User: The target is an M67 family metallopeptidase from Chloroflexota.

Target sequence: MILTREHVREIERHVALHAPLEACGLLAGKNNRVEHVLFVRNQAESPVRFVMDPVEQLRAFDWMDAQRLDLLGIFHSHPAGPETVSPTDIAEAAYPVVHVVCSQTGGVWKLRGFWIENDEAVEIVLRVVE

Starting minibinder: MKSKLVQFRYNKKKKKVEARVYYRDDDGDIDSYDADEGEVEELLEFFGVKELLNKKKNHIQARIR

Structure prediction before any mutation:
């Protein structure tokens, strides 16, 4: 999955704003290239779990359809770790897309991408371009 | 065609699956309702998620396009 440095900054700003609660959103685009970062409220309001708000999720999907954009990924944050997907993240993965975990160590955020399938997660490369 | 989103949840106290359906109404607003038992069974069969919600997954979101 390809995203720009600006997309990374947008994600990091969003997750930092909501820390210590988990934040989440959607990654929309075409041909495995992210064009838009869409923020979605975490209905769980939790530092260790996320549930994307159903109303905002439905609005985002309708908007993507109107723009002829694909859902390329879902992101969420782990403000206090771990730096990988949790057992809950694997168990409750909703869509067959790249899952991006944004974790913080020493005030520095890091993005990692995963495929989640059959209760397993395999890390994939996030390619950040200018 | 109008999209819907279904949020399934396993209610441990009642030992049954519950579902809330989110949809866009005729005015263009998003509204929601709790599905009755008959509709929950239909939705579980449609998405093929009944077995997933009984033991290890307490929550699933699914989209109807």
């Amino acid at each position: 999955m390809i995203l720009t440095r600006e997309h990374v900054r947008e994600i990091e700003r969003h997750v930092a704003l909501h820390a210590p609660l988990e934040a989440c959103g959607l990654l929309a685009g075409k041909n495995n290239r992210v064009e838009h970062v869409l923020f979605v409220r975490n209905q769980a309001e939790s530092p260790v779990r996320f549930v994307m708000d159903p109303v905002e999720q439905l609005r985002a999907f309708d908007w993507m359809d109107a723009q002829r954009l694909d859902l390329l990924g879902i992101f969420h944050s782990h403000p206090a770790g771990p730096e990988t997907v949790s057992p809950t993240d694997i168990a409750e993965a909703a869509y067959p897309v790249v899952h991006v975990v944004c974790s913080q160590t020493g005030g520095v955020w890091k993005l990692r991408g995963f495929w989640i399938e059959n209760d397993e997660a395999v890390e994939i490369v996030l390619r950040v371009v200018e | 065609m109008k999209s819907k989103l279904v949020q399934f949840r396993y209610n441990k106290k009642k030992k049954k699956v519950e579902a809330r359906v989110y949809y866009r109404d005729d005015d263009g607003d998003i509204d929601s309702y709790d599905a009755d038992e008959g509709e929950v069974e239909e939705l579980l069969e449609f998405f093929g998620v009944k077995e997933l919600l009984n033991k290890k997954k307490n929550h699933i979101q699914a989209r109807i396009r």

Reply: All structures and binding effects here are computed, and would need experiments to confirm them.

User: The first trial swaps binder isoleucine 30 to asparagine, glutamine 61 to isoleucine and arginine 63 to lysine. What happens?

Reply: It comes out far behind in the prediction, with no reliable binding position. In the starting design, binder Ile30 rests against target Val55, Leu58 and Arg59, binder Gln61 hydrogen-bonds to target Gln57 and the Met52 backbone, and binder Arg63 contacts target Phe61 and Asp65. Losing a greasy contact or those hydrogen bonds could be responsible. The start remains the baseline.

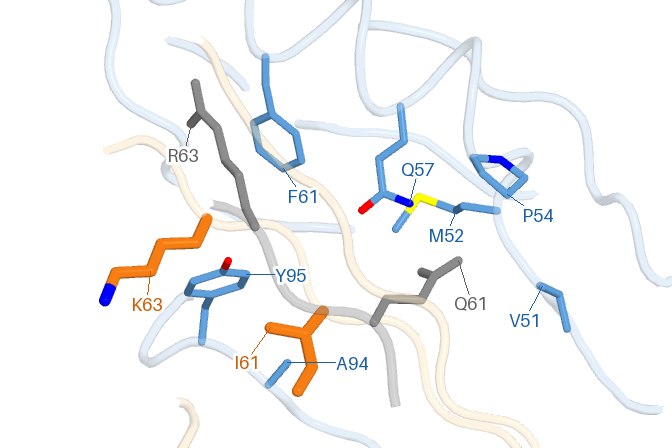
Glutamine 61 to isoleucine and arginine 63 to lysine near target Met52, Gln57 and Phe61, with old side chains gray, new ones orange and target residues blue. Only one of the repeated predictions is pictured each time, with dashes for its possible hydrogen bonds; the text follows the consensus of the predictions, so the two can differ.

User: What about lysine 4 to methionine with isoleucine 30 to lysine?

Reply: This pair is expected to hurt badly, and its placement is uncertain. Binder Lys4 only grazed target Leu58, so the likelier culprit is binder Lys30, which would bring positive charge to a hydrophobic patch beside target Arg59.

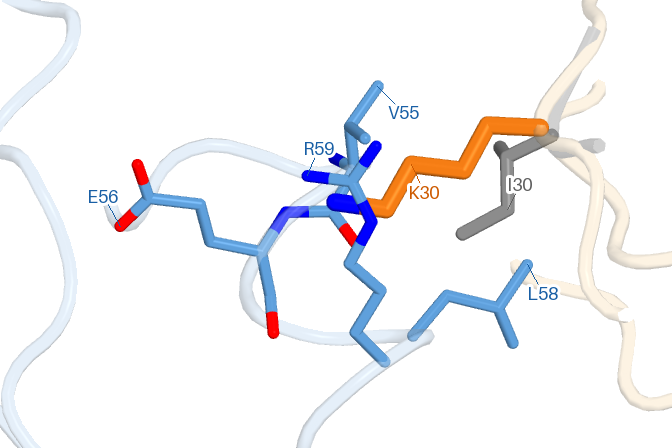
Isoleucine 30 to lysine, overlaid on the earlier pose, near target Val55, Leu58 and Arg59.

User: And isoleucine 30 to valine with lysine 57 to tyrosine?

Reply: The prediction puts it behind. Binder Val30 reaches the same target residues as isoleucine, with one carbon fewer to fill the space. Binder Tyr57 still lies against target Ala91 but loses lysine's hydrogen bond to that backbone. Either loss could matter.

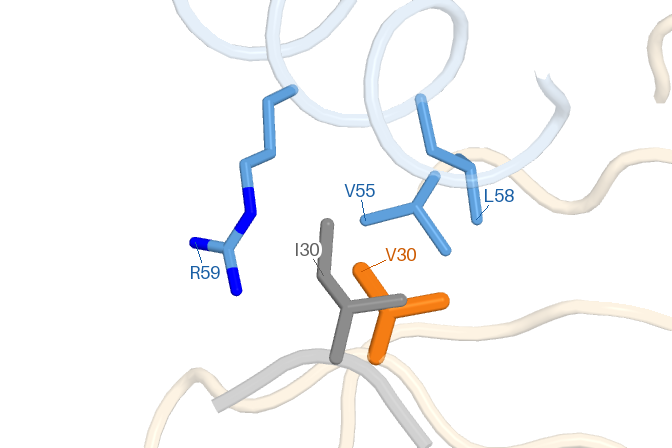
Isoleucine 30 to valine beside target Val55, Leu58 and Arg59.

User: How do lysine 4 to tryptophan and glutamine 7 to tyrosine fare?

Reply: They are expected to hurt. Binder Trp4 stays peripheral. Binder Tyr7 trades a hydrogen bond with target Gln43 for contact with target Val51 and Pro54 and bonds to Gln57 and the Met52 backbone. Meanwhile binder Gln61 loses its own bond to that backbone, so tyrosine may be competing with a useful neighbor.

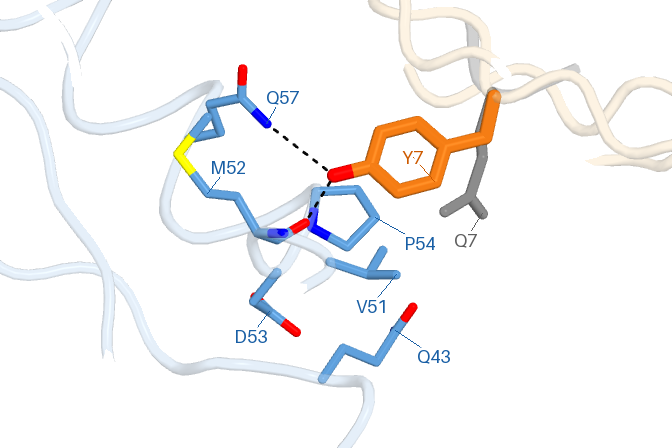
Glutamine 7 to tyrosine among target Gln43, Val51, Met52, Pro54 and Gln57.

User: What do isoleucine 60 to leucine and alanine 62 to leucine do?

Reply: They come out ahead in the prediction and become the baseline. Neither original residue touched the target consistently. Now binder Leu60 meets target Glu92 and binder Leu62 meets target Ala94, while binder Lys57 gains a salt bridge to target Asp119. The leucines plausibly extend the strand's nonpolar contact along this part of the target.

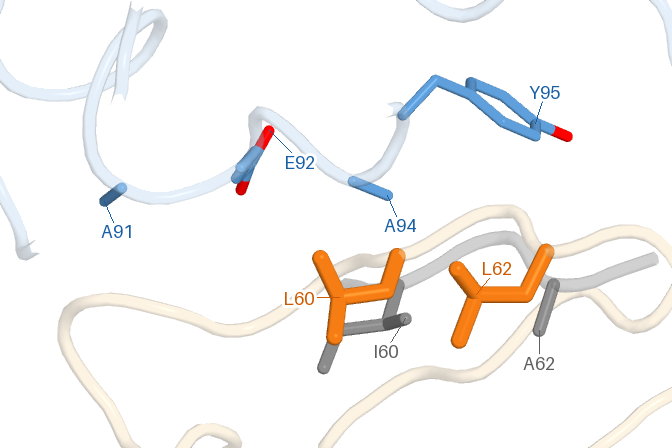
Isoleucine 60 to leucine and alanine 62 to leucine near target Glu92 and Ala94.

User: How about lysine 57 to glutamate with arginine 65 to asparagine?

Reply: That trial falls behind in the prediction. Binder Lys57 paired with target Asp119 and binder Arg65 with target Asp65, and neither replacement keeps a lasting contact. Glutamate in particular would be repelled by the aspartate that lysine attracted.

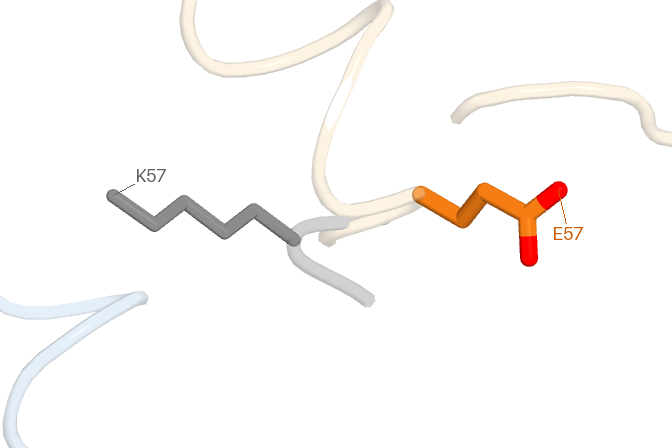
Lysine 57 to glutamate, with the old binder overlaid on the new pose and no target residue close enough to draw.

User: Suppose serine 3 goes to glutamate and glutamine 61 to methionine?

Reply: A large setback is predicted, with no dependable pose. Methionine cannot reproduce binder Gln61's side-chain hydrogen bonds, and binder Glu3 would put negative charge near target Asp62. Both may contribute.

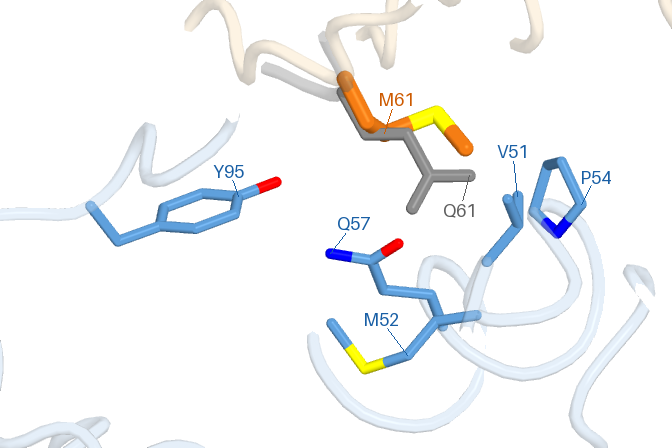
Glutamine 61 to methionine near target Met52, Gln57 and Tyr95.

User: What of leucine 5 to phenylalanine, isoleucine 30 to leucine and arginine 63 to lysine?

Reply: Together they are expected to hurt greatly, leaving the binder's position unresolved. Binder Leu5 sat against target Pro54 and Gln57, where a ring may be too bulky. Binder Leu30 changes the branching beside the same target helix, and binder Lys63 may not reproduce arginine's contacts with target Phe61 and Asp65. The effects cannot be separated.

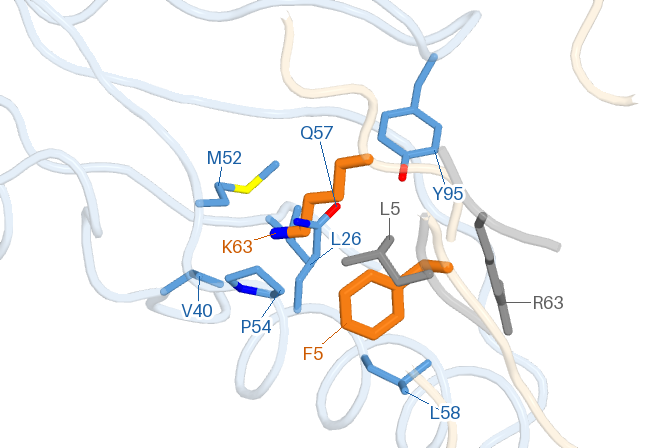
Leucine 5 to phenylalanine and arginine 63 to lysine, overlaid on the earlier pose, near target Pro54, Gln57 and Tyr95.

User: And glutamine 7 to glutamate with arginine 24 to lysine?

Reply: The prediction is about level, so the baseline stays. Binder Glu7 loses the hydrogen bond to target Gln43, binder Lys24 keeps the salt bridge to target Asp62, and binder Ser3 picks up a bond to target Asp65. Either positive side chain seems workable at binder position 24.

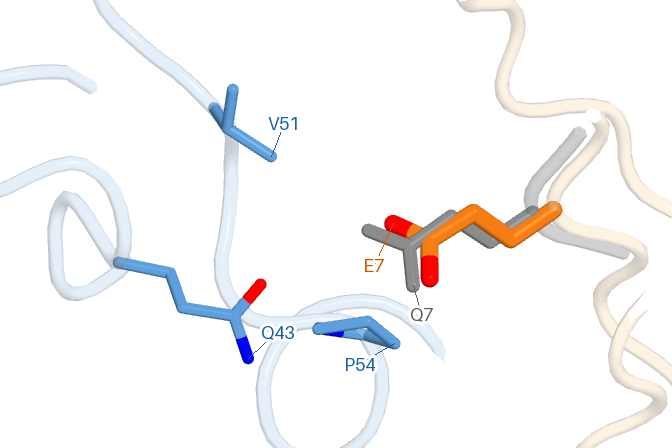
Glutamine 7 to glutamate near target Gln43, Val51 and Pro54.

User: What comes of leucine 5 to isoleucine and histidine 59 to phenylalanine?

Reply: They are expected to help, and both are carried forward. Binder Ile5 keeps leucine's contacts with target Pro54 and Gln57 and adds Leu58 and Phe61. Binder Phe59 keeps histidine's contact with target Val51 and adds Glu92. Broader nonpolar contact probably outweighs a new approach of like charges, binder Arg9 and target Arg49.

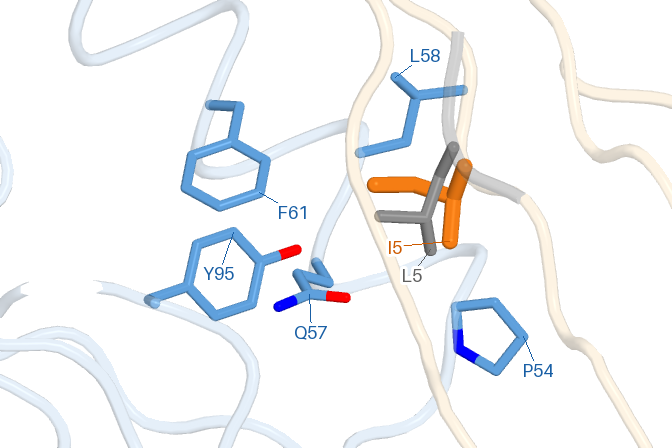
Leucine 5 to isoleucine against target Pro54, Gln57, Leu58 and Phe61.

User: How does the design fare with serine 3 to threonine, arginine 63 to serine and arginine 65 to methionine?

Reply: It moves ahead in the prediction, giving a new baseline. Where serine made only glancing contact, binder Thr3 nestles against target Leu58 and Phe61 and hydrogen-bonds to Asp62. Binder Ser63 gives up the salt bridge to target Asp65 but adds a hydrogen bond to target Tyr95, alongside the existing backbone one. Binder Met65 reaches target Phe61, where arginine was no longer engaged. Covering that ring may be worth more than the lost salt bridge.

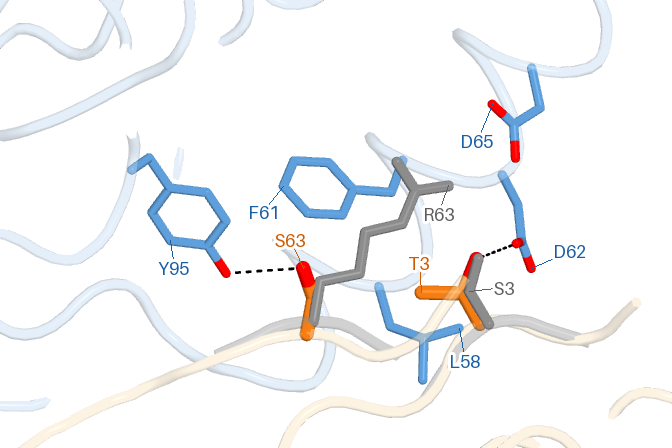
Arginine 63 to serine and serine 3 to threonine near target Leu58, Phe61, Asp62 and Tyr95.

User: What about tyrosine 23 to phenylalanine, leucine 60 to isoleucine and leucine 62 to phenylalanine?

Reply: These land far behind in the prediction. Binder position 23 only skims target Leu58 either way. Binder Ile60 loses the contact with target Glu92, while binder Phe62 still meets target Ala94 but may fit less well. The modest contact changes do not fully explain the drop.

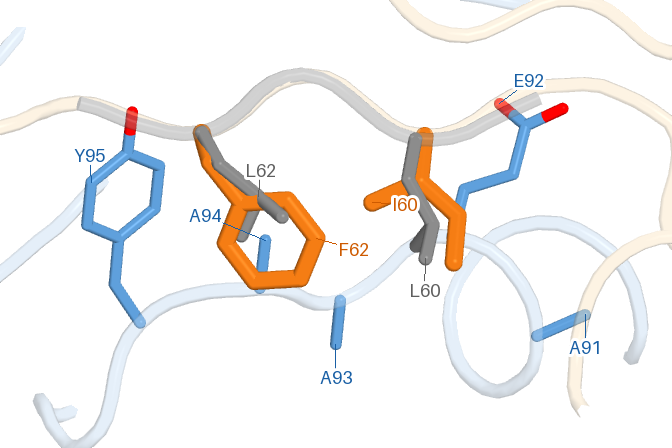
Leucine 60 to isoleucine and leucine 62 to phenylalanine near target Glu92 and Ala94.

User: And isoleucine 30 to phenylalanine with phenylalanine 59 to tyrosine?

Reply: The expected harm is large. Binder Phe30 still touches target Val55, Leu58 and Arg59, and binder Tyr59 still touches target Val51 and Glu92, so the contacts offer no explanation. Extra bulk or a poorly accommodated hydroxyl is possible.

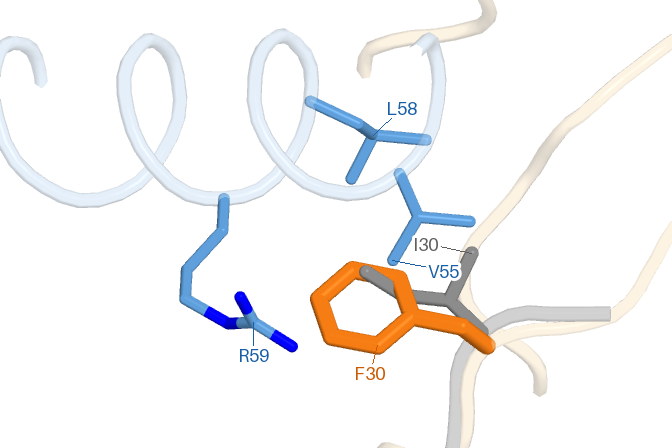
Isoleucine 30 to phenylalanine beside target Val55, Leu58 and Arg59.

User: What happens with tyrosine 22 to asparagine and lysine 57 to arginine?

Reply: The prediction places them far behind. Binder Tyr22 covered target Pro54 and Val55, whereas the smaller, polar asparagine reaches only Pro54. Binder Arg57 retains the salt bridge to target Asp119 but loses the bond to the Ala91 backbone. Binder Ser63 also loses its backbone bond to target Tyr95, suggesting a wider loosening.

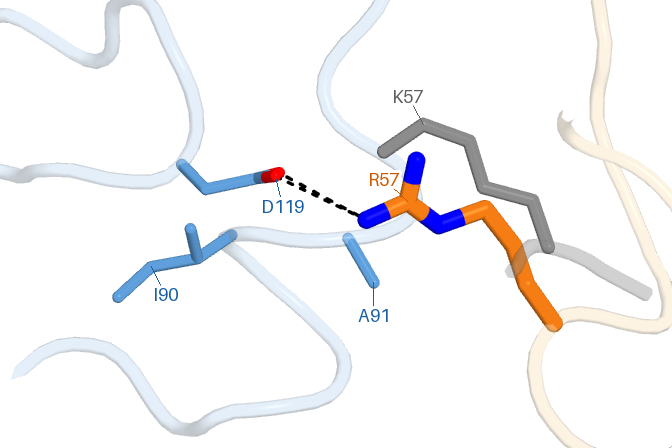
Lysine 57 to arginine near target Ile90, Ala91 and Asp119.

User: How about threonine 3 to asparagine with methionine 65 to arginine?

Reply: Little changes in the prediction, and the baseline holds. Binder Asn3 loses touch with target Leu58, but it and binder Arg65 gain polar contacts with target Asp65. Binder Ser63 loses its hydrogen bonds to target Tyr95, so gains and losses may cancel.

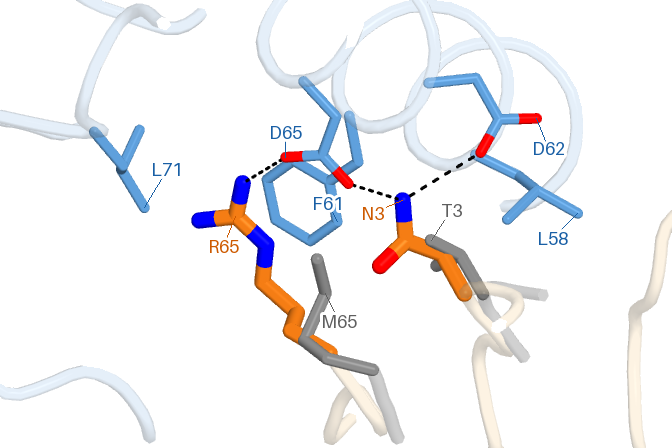
Threonine 3 to asparagine and methionine 65 to arginine near target Phe61, Asp62 and Asp65.

User: What do phenylalanine 8 to leucine, aspartate 27 to lysine and leucine 53 to methionine do?

Reply: They come out ahead in the prediction and join the baseline. None of these binder positions has a persistent target contact before or after, so the interface does not explain the gain. An effect on the binder's own fold or overall charge is conceivable.

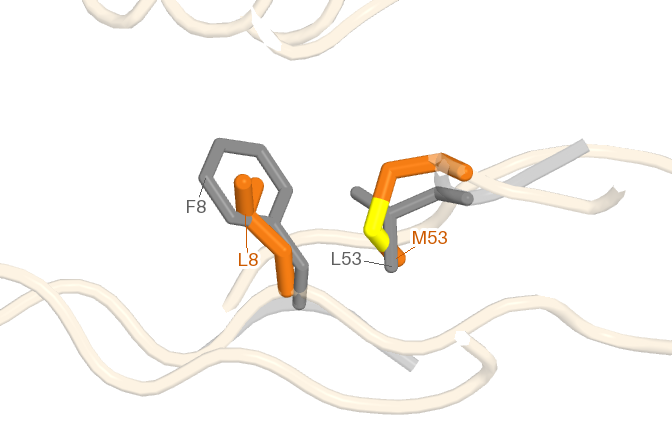
Phenylalanine 8 to leucine and leucine 53 to methionine, with no target residue close enough to draw.

User: And tyrosine 22 to valine, glutamine 61 to tyrosine and leucine 62 to valine?

Reply: They are expected to hurt severely, and no trustworthy pose emerges. The valines shrink binder side chains that reached target Pro54, Val55 and Ala94. A ring also replaces binder Gln61's amide, which bonded to target Met52 and Gln57. Any of these could contribute.

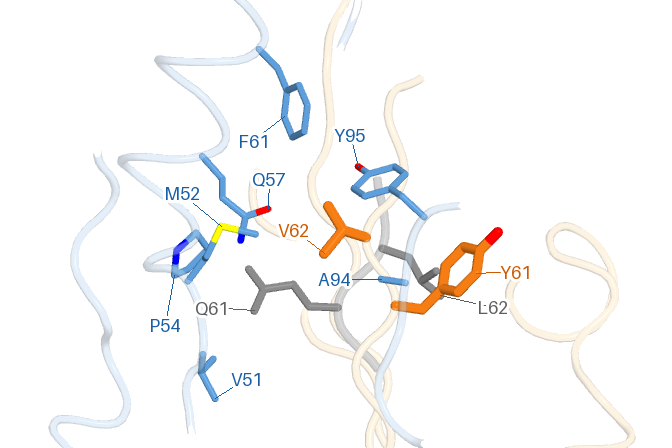
Glutamine 61 to tyrosine and leucine 62 to valine near target Met52, Gln57 and Ala94.

User: Which design is best overall, and what does this target want?

Reply: The best is the baseline that gained binder Leu8, Lys27 and Met53. It comes out far ahead of the start in the prediction, with a confidently modelled interface.

Final sequence: MKTKIVQLRYNKKKKKVEARVYYRDDKGDIDSYDADEGEVEELLEFFGVKELMNKKKNFLQLSIM

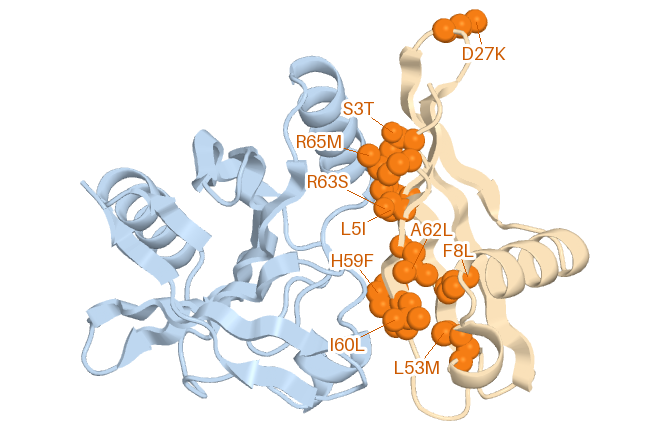
The final complex, with the target pale blue, the binder pale orange and side chains that differ from the start as orange spheres.

The predictions favor hydrophobic cover for the target helix from Pro54 to Phe61, supplied by binder Ile5, Tyr22 and Ile30. Along the binder's fourth strand, they favor Phe59, Leu60 and Leu62 against target Val51, Glu92 and Ala94, and Ser63 bonding to target Tyr95.

The preferred polar anchors are binder Gln61 for target Gln57 and the Met52 backbone, binder Lys57 for target Ala91 and Asp119, and a positive charge at binder position 24 for target Asp62. Binder Thr3 and Met65 suit target Phe61, though asparagine and arginine together do about as well.

The predictions argue against negative charge at binder positions 3 and 57, smaller side chains at 22, and rings at 5, 7 and 62. Every trial replacing binder Ile30, Lys57 or Gln61 also falls behind. Because swaps always come in groups, each single-position preference remains an inference.